Researcher: How does a nanobody grip a patch of strands and loops where greasy and aromatic side chains lie among arginines and lysines? The target is a bacterial DUF3127 domain-containing protein, and both chains are numbered sequentially.

Target: MTIQISGKLHAIFEAQQITERFRKREFVLELSDNPDYPQYVMFQLANDRCDHIDGFGIGDIVHLEFNLRGREWNSPQGDTKYFNSLDVWKIEKTGSGNNALSGTDEPPPHNDEFLKDVPF

Starting nanobody: QVQLVESGGGLVQPGGRLRLSCAASGFAFDDAIMQWYRQSPGTERELVAAIIPGTGTTDYGDSVKGRFTISRDNAKTTVYLEMNSLKPEDTATYYCSAFVNYEDYWGRGTQVTVSS

Structure prediction before any mutation:
């Protein structure tokens, strides 16, 4: 399932090796449907896609295509936690015309994301 | 490759104590929920203890709460299960498990037998 959104790049983090075969790079998009109440939403790029953001800067307006990925986890007491990720497979700059190519058209076939780690 | 290697199992009398260890490698340990499961013959696996990354919040199944303690050492990428006041019903194979990157990974298990 592919979802699309546009917003402003707010933060770009360093790539992180999670397992021998999986590397991810997180970034944050500012969504400002209401400028008084901006939303800051974390997305991730997997493996070779981590490099697709190299030509982008903070403040760029970008268009993303991404998949939702989610799992539940049940604690020993029976409490359930939900883990979600926003897995980007296409990113492009939509400003003044000179967009970097975010080149793969294929959604990732595997689920290599885990754990949010940032409190609000 | 993800590896989880349990150790510390054995034979112990009722009321005794054991400490299980699970050496982990091949994944971002600090980001994983680390867990202990157990399984007796003819039963389904039971999640008995879990420790959340970051905060280190722990949780326990009712059958072991107050007797078992899970802990983790991120520098050694090792998770522990301290088992006190052991009972015959604690007899099982104990498995270390990691929930990371939306997948469950499992160790081979270590046997704990509580018998008079």

Modeller: It has to cover the nonpolar surface while accommodating the charges. At the start, the binder's CDR1 lies against target I18, its CDR2 against W73 and P76, and its CDR3 against F22, R69, R71 and F83. All structures and outcomes here are model predictions, and none is a measurement.

Researcher: What does I52M do in CDR2?

Modeller: It is expected to enhance affinity, and becomes the template, the best design so far. Both side chains rest against target W73. Methionine is longer and more flexible, so it may fit the indole ring better, though the contact partner is unchanged.

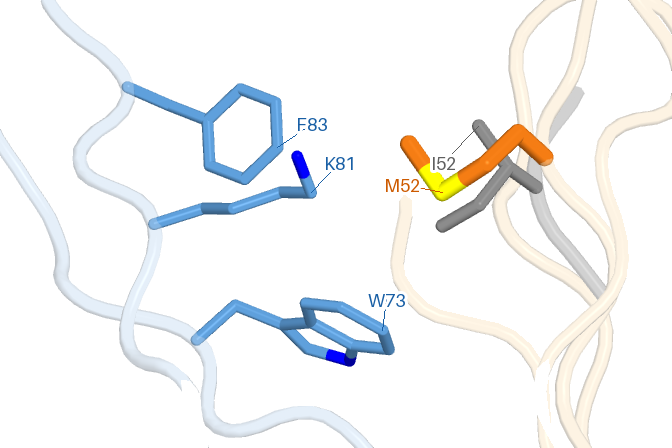
I52M beside target W73, K81 and F83, with the old side chain gray, the new one orange and target residues blue. Dashes in these pictures mark polar contacts in a single prediction; some don't hold up in repeat predictions, and the text doesn't count them.

Researcher: And G26Q/F27Y in CDR1?

Modeller: That is a large predicted loss, and the mutant cannot be placed reliably on the target. The original residues only graze target I18 and T19, with G26 also near E20. Replacing glycine or adding a hydroxyl might disturb the loop's shape, but the contacts don't settle it.

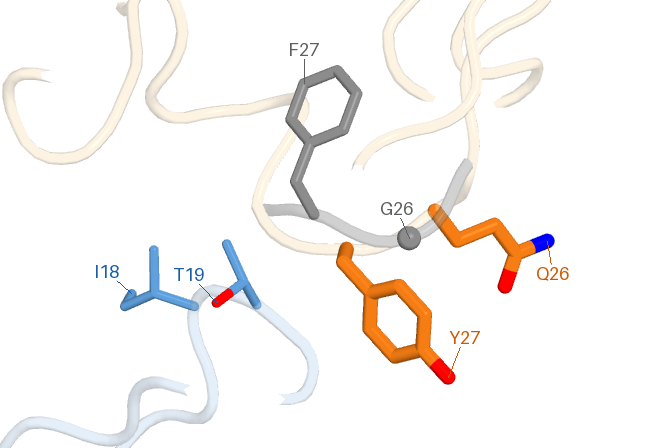
G26Q/F27Y, overlaid on the template's pose, near target I18 and T19.

Researcher: What about A28L/Y102V, in CDR1 and CDR3?

Modeller: It ranks lower. L28 keeps alanine's backbone hydrogen bond and packing with target I18. V102 still meets target R69 and R71 and adds G70, but gives up tyrosine's contacts with F83, N84 and S85, including the hydrogen bond to N84, along with its backbone bond to R71. Valine may be too short, although either mutation could be responsible. A new salt bridge from binder E103 to target R69 does not rescue the pair.

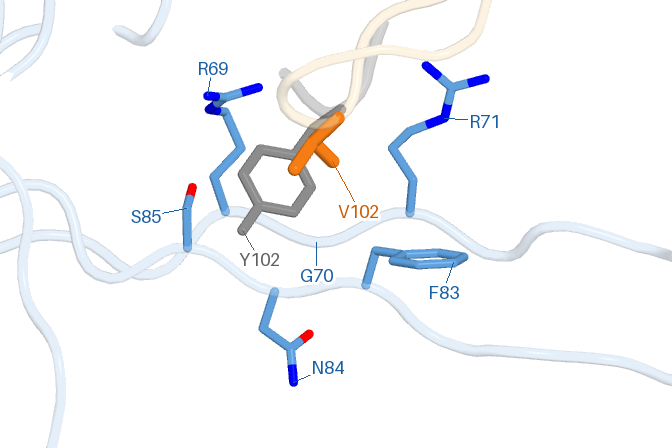
Y102V, with the old binder overlaid on the new pose, among target R69, G70, R71 and F83.

Researcher: How does D59S/Y102L fare?

Modeller: It is predicted to improve binding and becomes the template. L102 loses target N84 and S85, but keeps R69, F83 and the backbone bond to R71, and adds G70. Leucine plausibly suits the phenyl ring and the arginines' hydrocarbon stems. In CDR2, S59 retains only target P76. Aspartate's hydrogen bonds to S75 and Q77 go, as do those from binder Y60 and D62 to Q77. Such bonds may be worth little when water competes for them, but the two mutations share the credit.

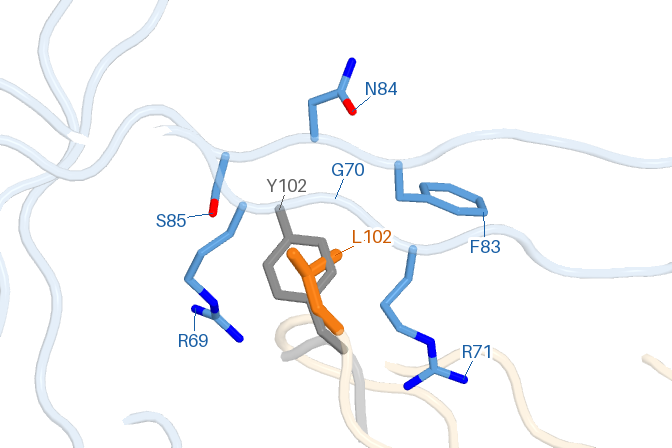
Y102L among target R69, G70, R71, F83, N84 and S85.

Researcher: What happens with V100D/D104E in CDR3?

Modeller: This mutant is far inferior by the score. V100 only brushes target I18, and D100 instead makes a backbone hydrogen bond to R71. E104, however, loses aspartate's salt bridge to that arginine, suggesting that reach matters as well as charge. Binder contacts also disappear from D31 to target Q16, N101 to F22, and L102 to R69, so the damage may be spread across the interface.

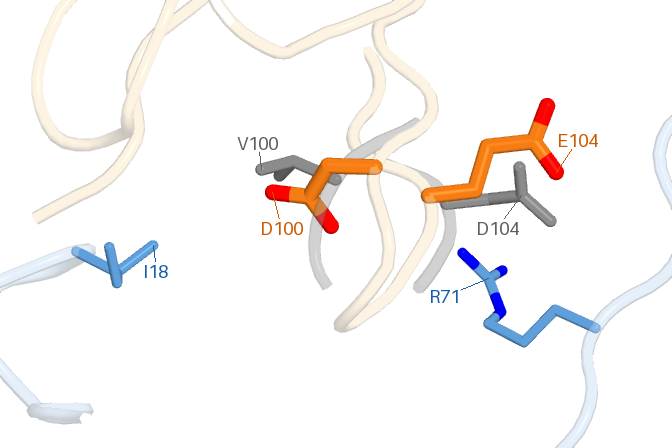
V100D/D104E near target I18 and R71.

Researcher: And A28N/L102Y?

Modeller: It is expected to reduce affinity sharply. N28 holds target I18 as alanine does. Y102 regains target N84 and S85 and loses G70, while binder D31 loses its hydrogen bond to Q16. Tyrosine's wider contact is evidently no guarantee, though the polar asparagine beside I18 could also be the cost.

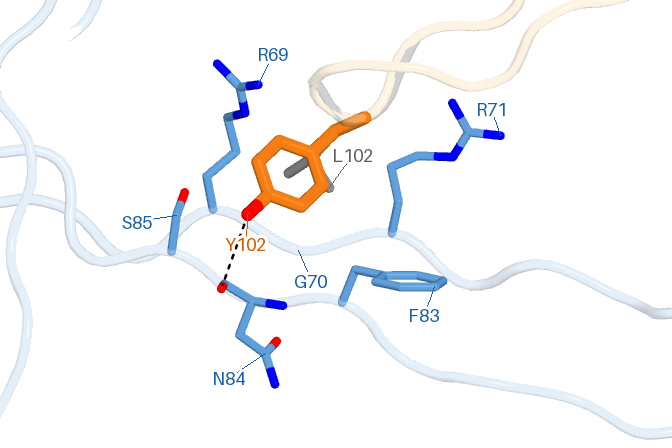
L102Y among target R69, G70, R71, F83, N84 and S85.

Researcher: What does F27L do alone?

Modeller: The ranking is essentially unchanged, so the template keeps phenylalanine. Either residue makes only glancing contact with target I18 and T19, and the aromatic ring seems dispensable.

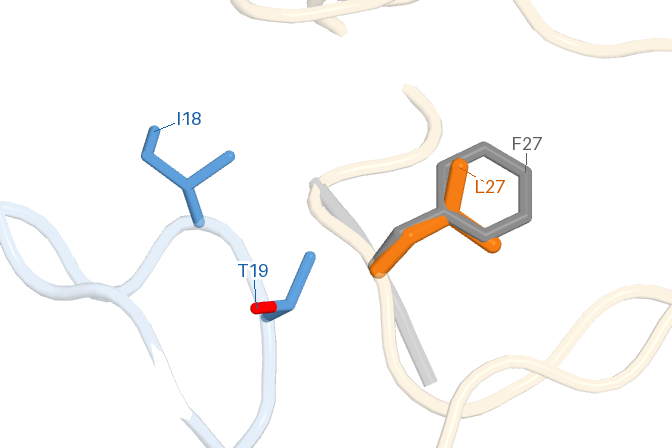
F27L near target I18 and T19.

Researcher: And S59V?

Modeller: A predicted loss. Valine keeps target P76 and adds Q77, while binder M52 picks up W73 and F120. Those additions don't explain the result. Perhaps a branched, nonpolar group suits this rather polar target loop less well than serine's small hydroxyl.

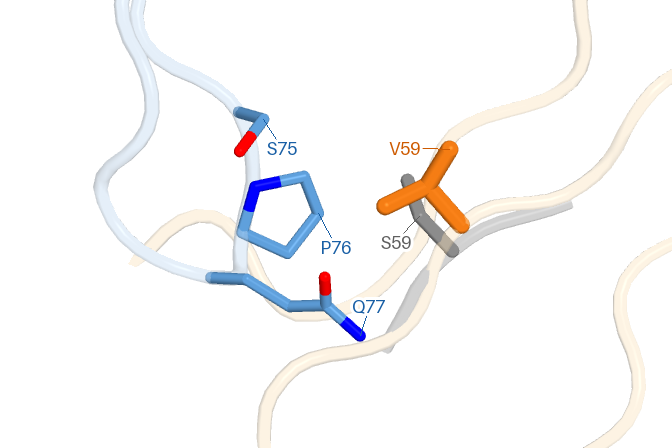
S59V beside target S75, P76 and Q77.

Researcher: How about L102I/Y105F in CDR3?

Modeller: That ranks lower than the template. I102 keeps all of leucine's partners, including the backbone bond to target R71. F105 exchanges tyrosine's faint contact with target T19 for packing against P119. Earlier branching at 102 or the missing hydroxyl at 105 could matter, but the contacts show no clear cause.

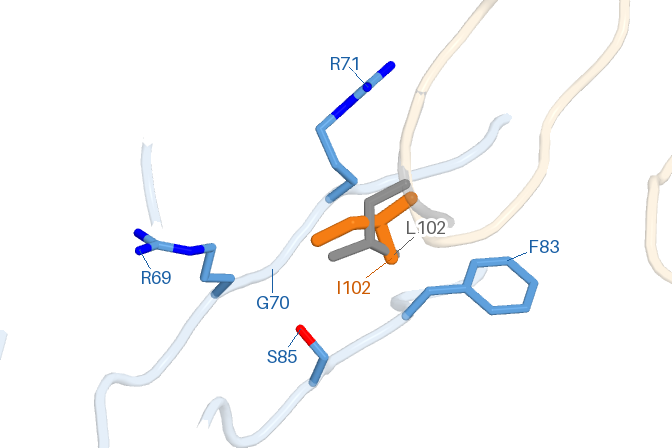
L102I against target R69, G70, R71 and F83.

Researcher: What about L102A/D104Q?

Modeller: It is predicted to impair binding severely, and no dependable binding arrangement emerges. Alanine removes most of the side chain that covers target R69 to R71 and F83, while glutamine removes the charge that pairs with R71. Weakening both holds on one arginine is a plausible cause, though their shares are unknown.

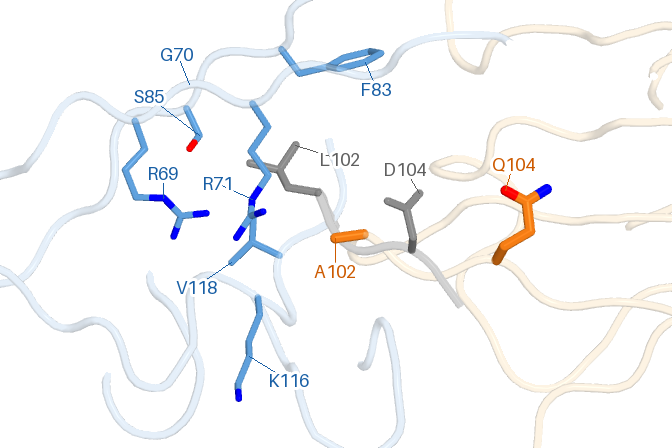
L102A/D104Q near target R69, G70, R71 and F83.

Researcher: And A50L/D104Y?

Modeller: It ranks far lower, with the binder's placement left uncertain. In the template, CDR2's A50 sits against target W73 and P76, where leucine may not have room. Tyrosine at 104 cannot form the salt bridge to R71. Either change could be enough.

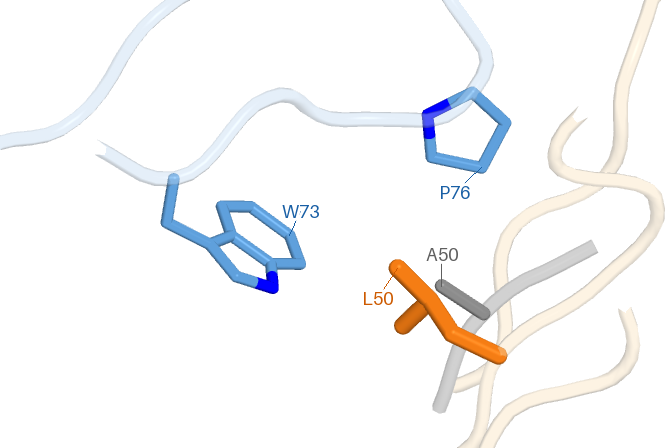
A50L beside target W73 and P76.

Researcher: What do A28Q/D31L do in CDR1?

Modeller: Together they are expected to reduce affinity. Q28 preserves the backbone bond and packing with target I18 without finding a new partner. L31 cannot make aspartate's hydrogen bond to target Q16 and only skims Q16 and I18. That lost bond is the visible difference, though the glutamine may contribute.

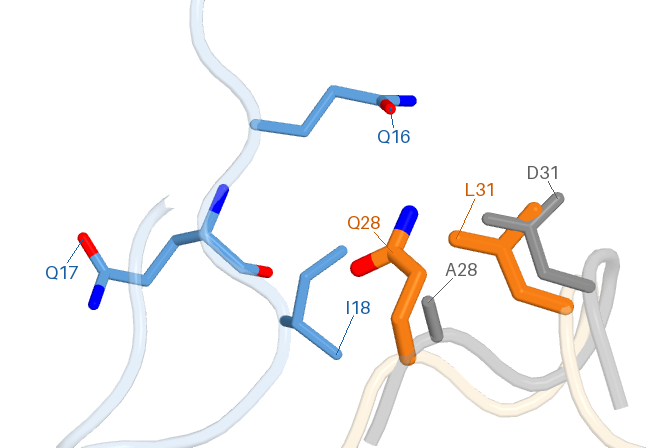
A28Q/D31L beside target Q16, Q17 and I18.

Researcher: How does F27L/N101E compare?

Modeller: It is superior by the score and becomes the template. L27 remains at the fringe of target I18 and T19, and since F27L alone makes no difference, the credit probably belongs to N101E in CDR3. Asparagine touches target F22 and makes a backbone hydrogen bond to R69. Glutamate gives up that bond, but lies along I18, F22 and K24 and forms a salt bridge with K24. Its methylenes suit the nonpolar surface while its tip meets the charge.

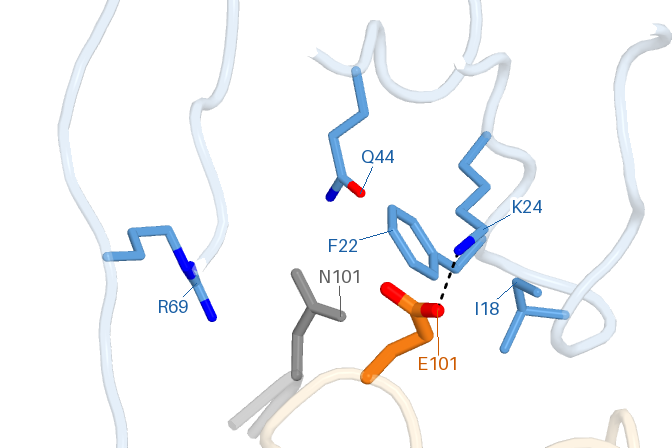
N101E among target I18, F22, K24, Q44 and R69.

Researcher: And S59D/E101D?

Modeller: The pair is inferior by the score. D59 restores the hydrogen bonds to target S75 and Q77, and binder Y60 and D62 bond to Q77 again. The shorter D101 keeps F22 and the K24 salt bridge and gains a backbone bond to R69, but loses I18. The added hydrogen bonds may not repay the lost packing or the cost of stripping water from D59.

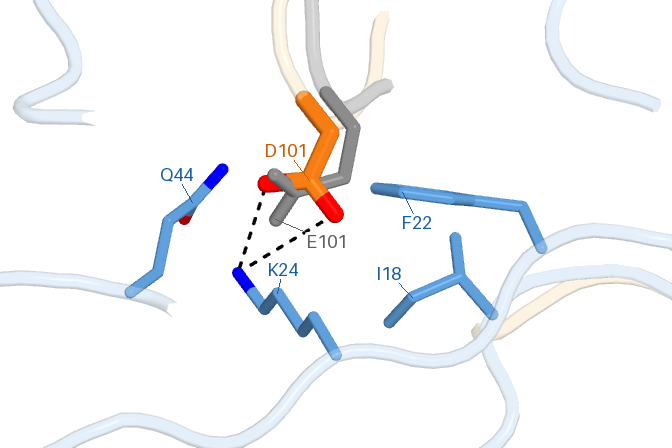
E101D near target I18, F22, K24 and Q44.

Researcher: What about P53L/Y105L, in CDR2 and CDR3?

Modeller: This mutant is predicted to impair binding. Neither residue at 53 holds a lasting contact with the target, and L105 moves from the edge of target T19 to F120. Binder M52 gains target K81 and E101 gains hydrogen bonds to Q44 and R69, but D31 loses Q16. That loss, or a looser CDR2 without its proline, might account for the result.

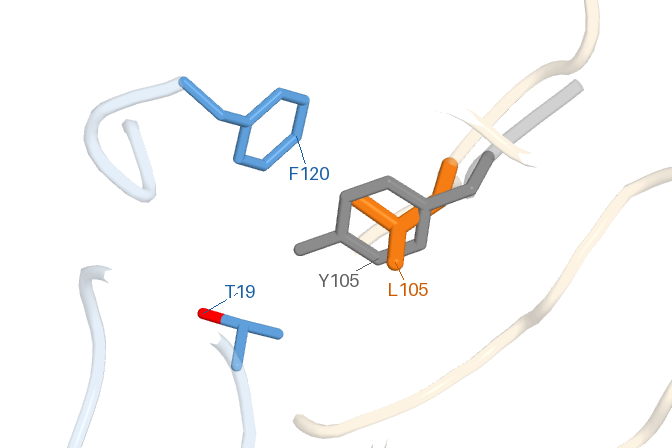
Y105L with target T19 and F120.

Researcher: And G54A/V100L, in CDR2 and CDR3?

Modeller: A predicted gain, and both mutations are kept. Leucine reaches far enough to settle against target I18, which valine only brushes, a natural match of aliphatic side chains. Position 54 stays clear of the target, although alanine might stiffen CDR2, so the gain cannot be assigned to leucine alone.

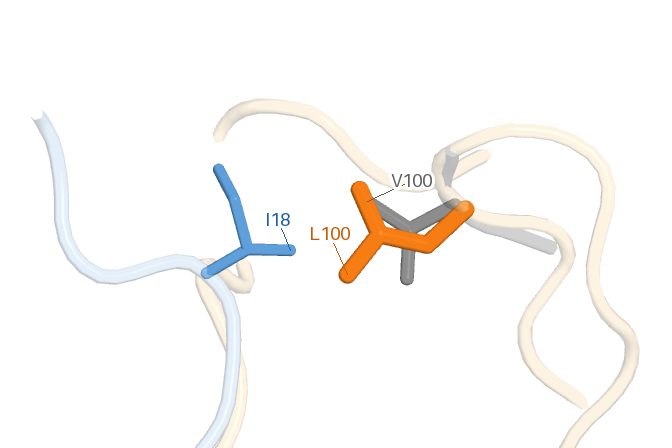
V100L beside target I18.

Researcher: Which design comes out best overall?

Modeller: That last mutant, which carries F27L/I52M/G54A/D59S/V100L/N101E/Y102L. It ranks far higher than the starting nanobody, and its interface is predicted with confidence.

Final nanobody: QVQLVESGGGLVQPGGRLRLSCAASGLAFDDAIMQWYRQSPGTERELVAAIMPATGTTSYGDSVKGRFTISRDNAKTTVYLEMNSLKPEDTATYYCSAFLELEDYWGRGTQVTVSS

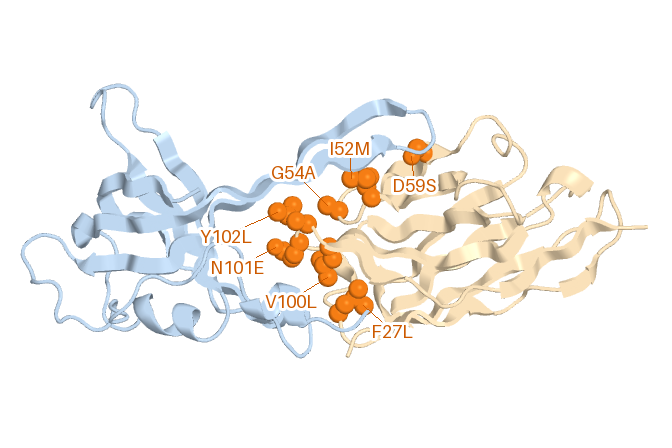
The final complex, with the target pale blue, the binder pale orange and side chains that differ from the start as orange spheres.

Researcher: So what does this target want from a binder?

Modeller: The predictions favor a CDR3 that combines nonpolar cover with well-placed acids. Binder F99 lies against target R71, W73 and F83, L100 against I18, and L102 against R69 to R71 and F83. E101 pairs with target K24, E103 with R69, and D104 with R71.

Around target W73 and P76, they favor flexible methionine at binder 52 and small residues at 50 and 59, alongside I33 and the hydrogen bond from Q35 to W73. In CDR1, they favor keeping A28 against target I18 and D31 bonded to Q16, while 27 accepts phenylalanine or leucine.

They argue against valine at 59 and, less directly, against replacing G26 or P53, enlarging A28 or A50, or exchanging L102, D104 or Y105. Those latter warnings all rest on paired mutations, but every mutant that alters D104 ranks far lower. Extra hydrogen bonds to the target's S75 to Q77 stretch bring no evident predicted benefit.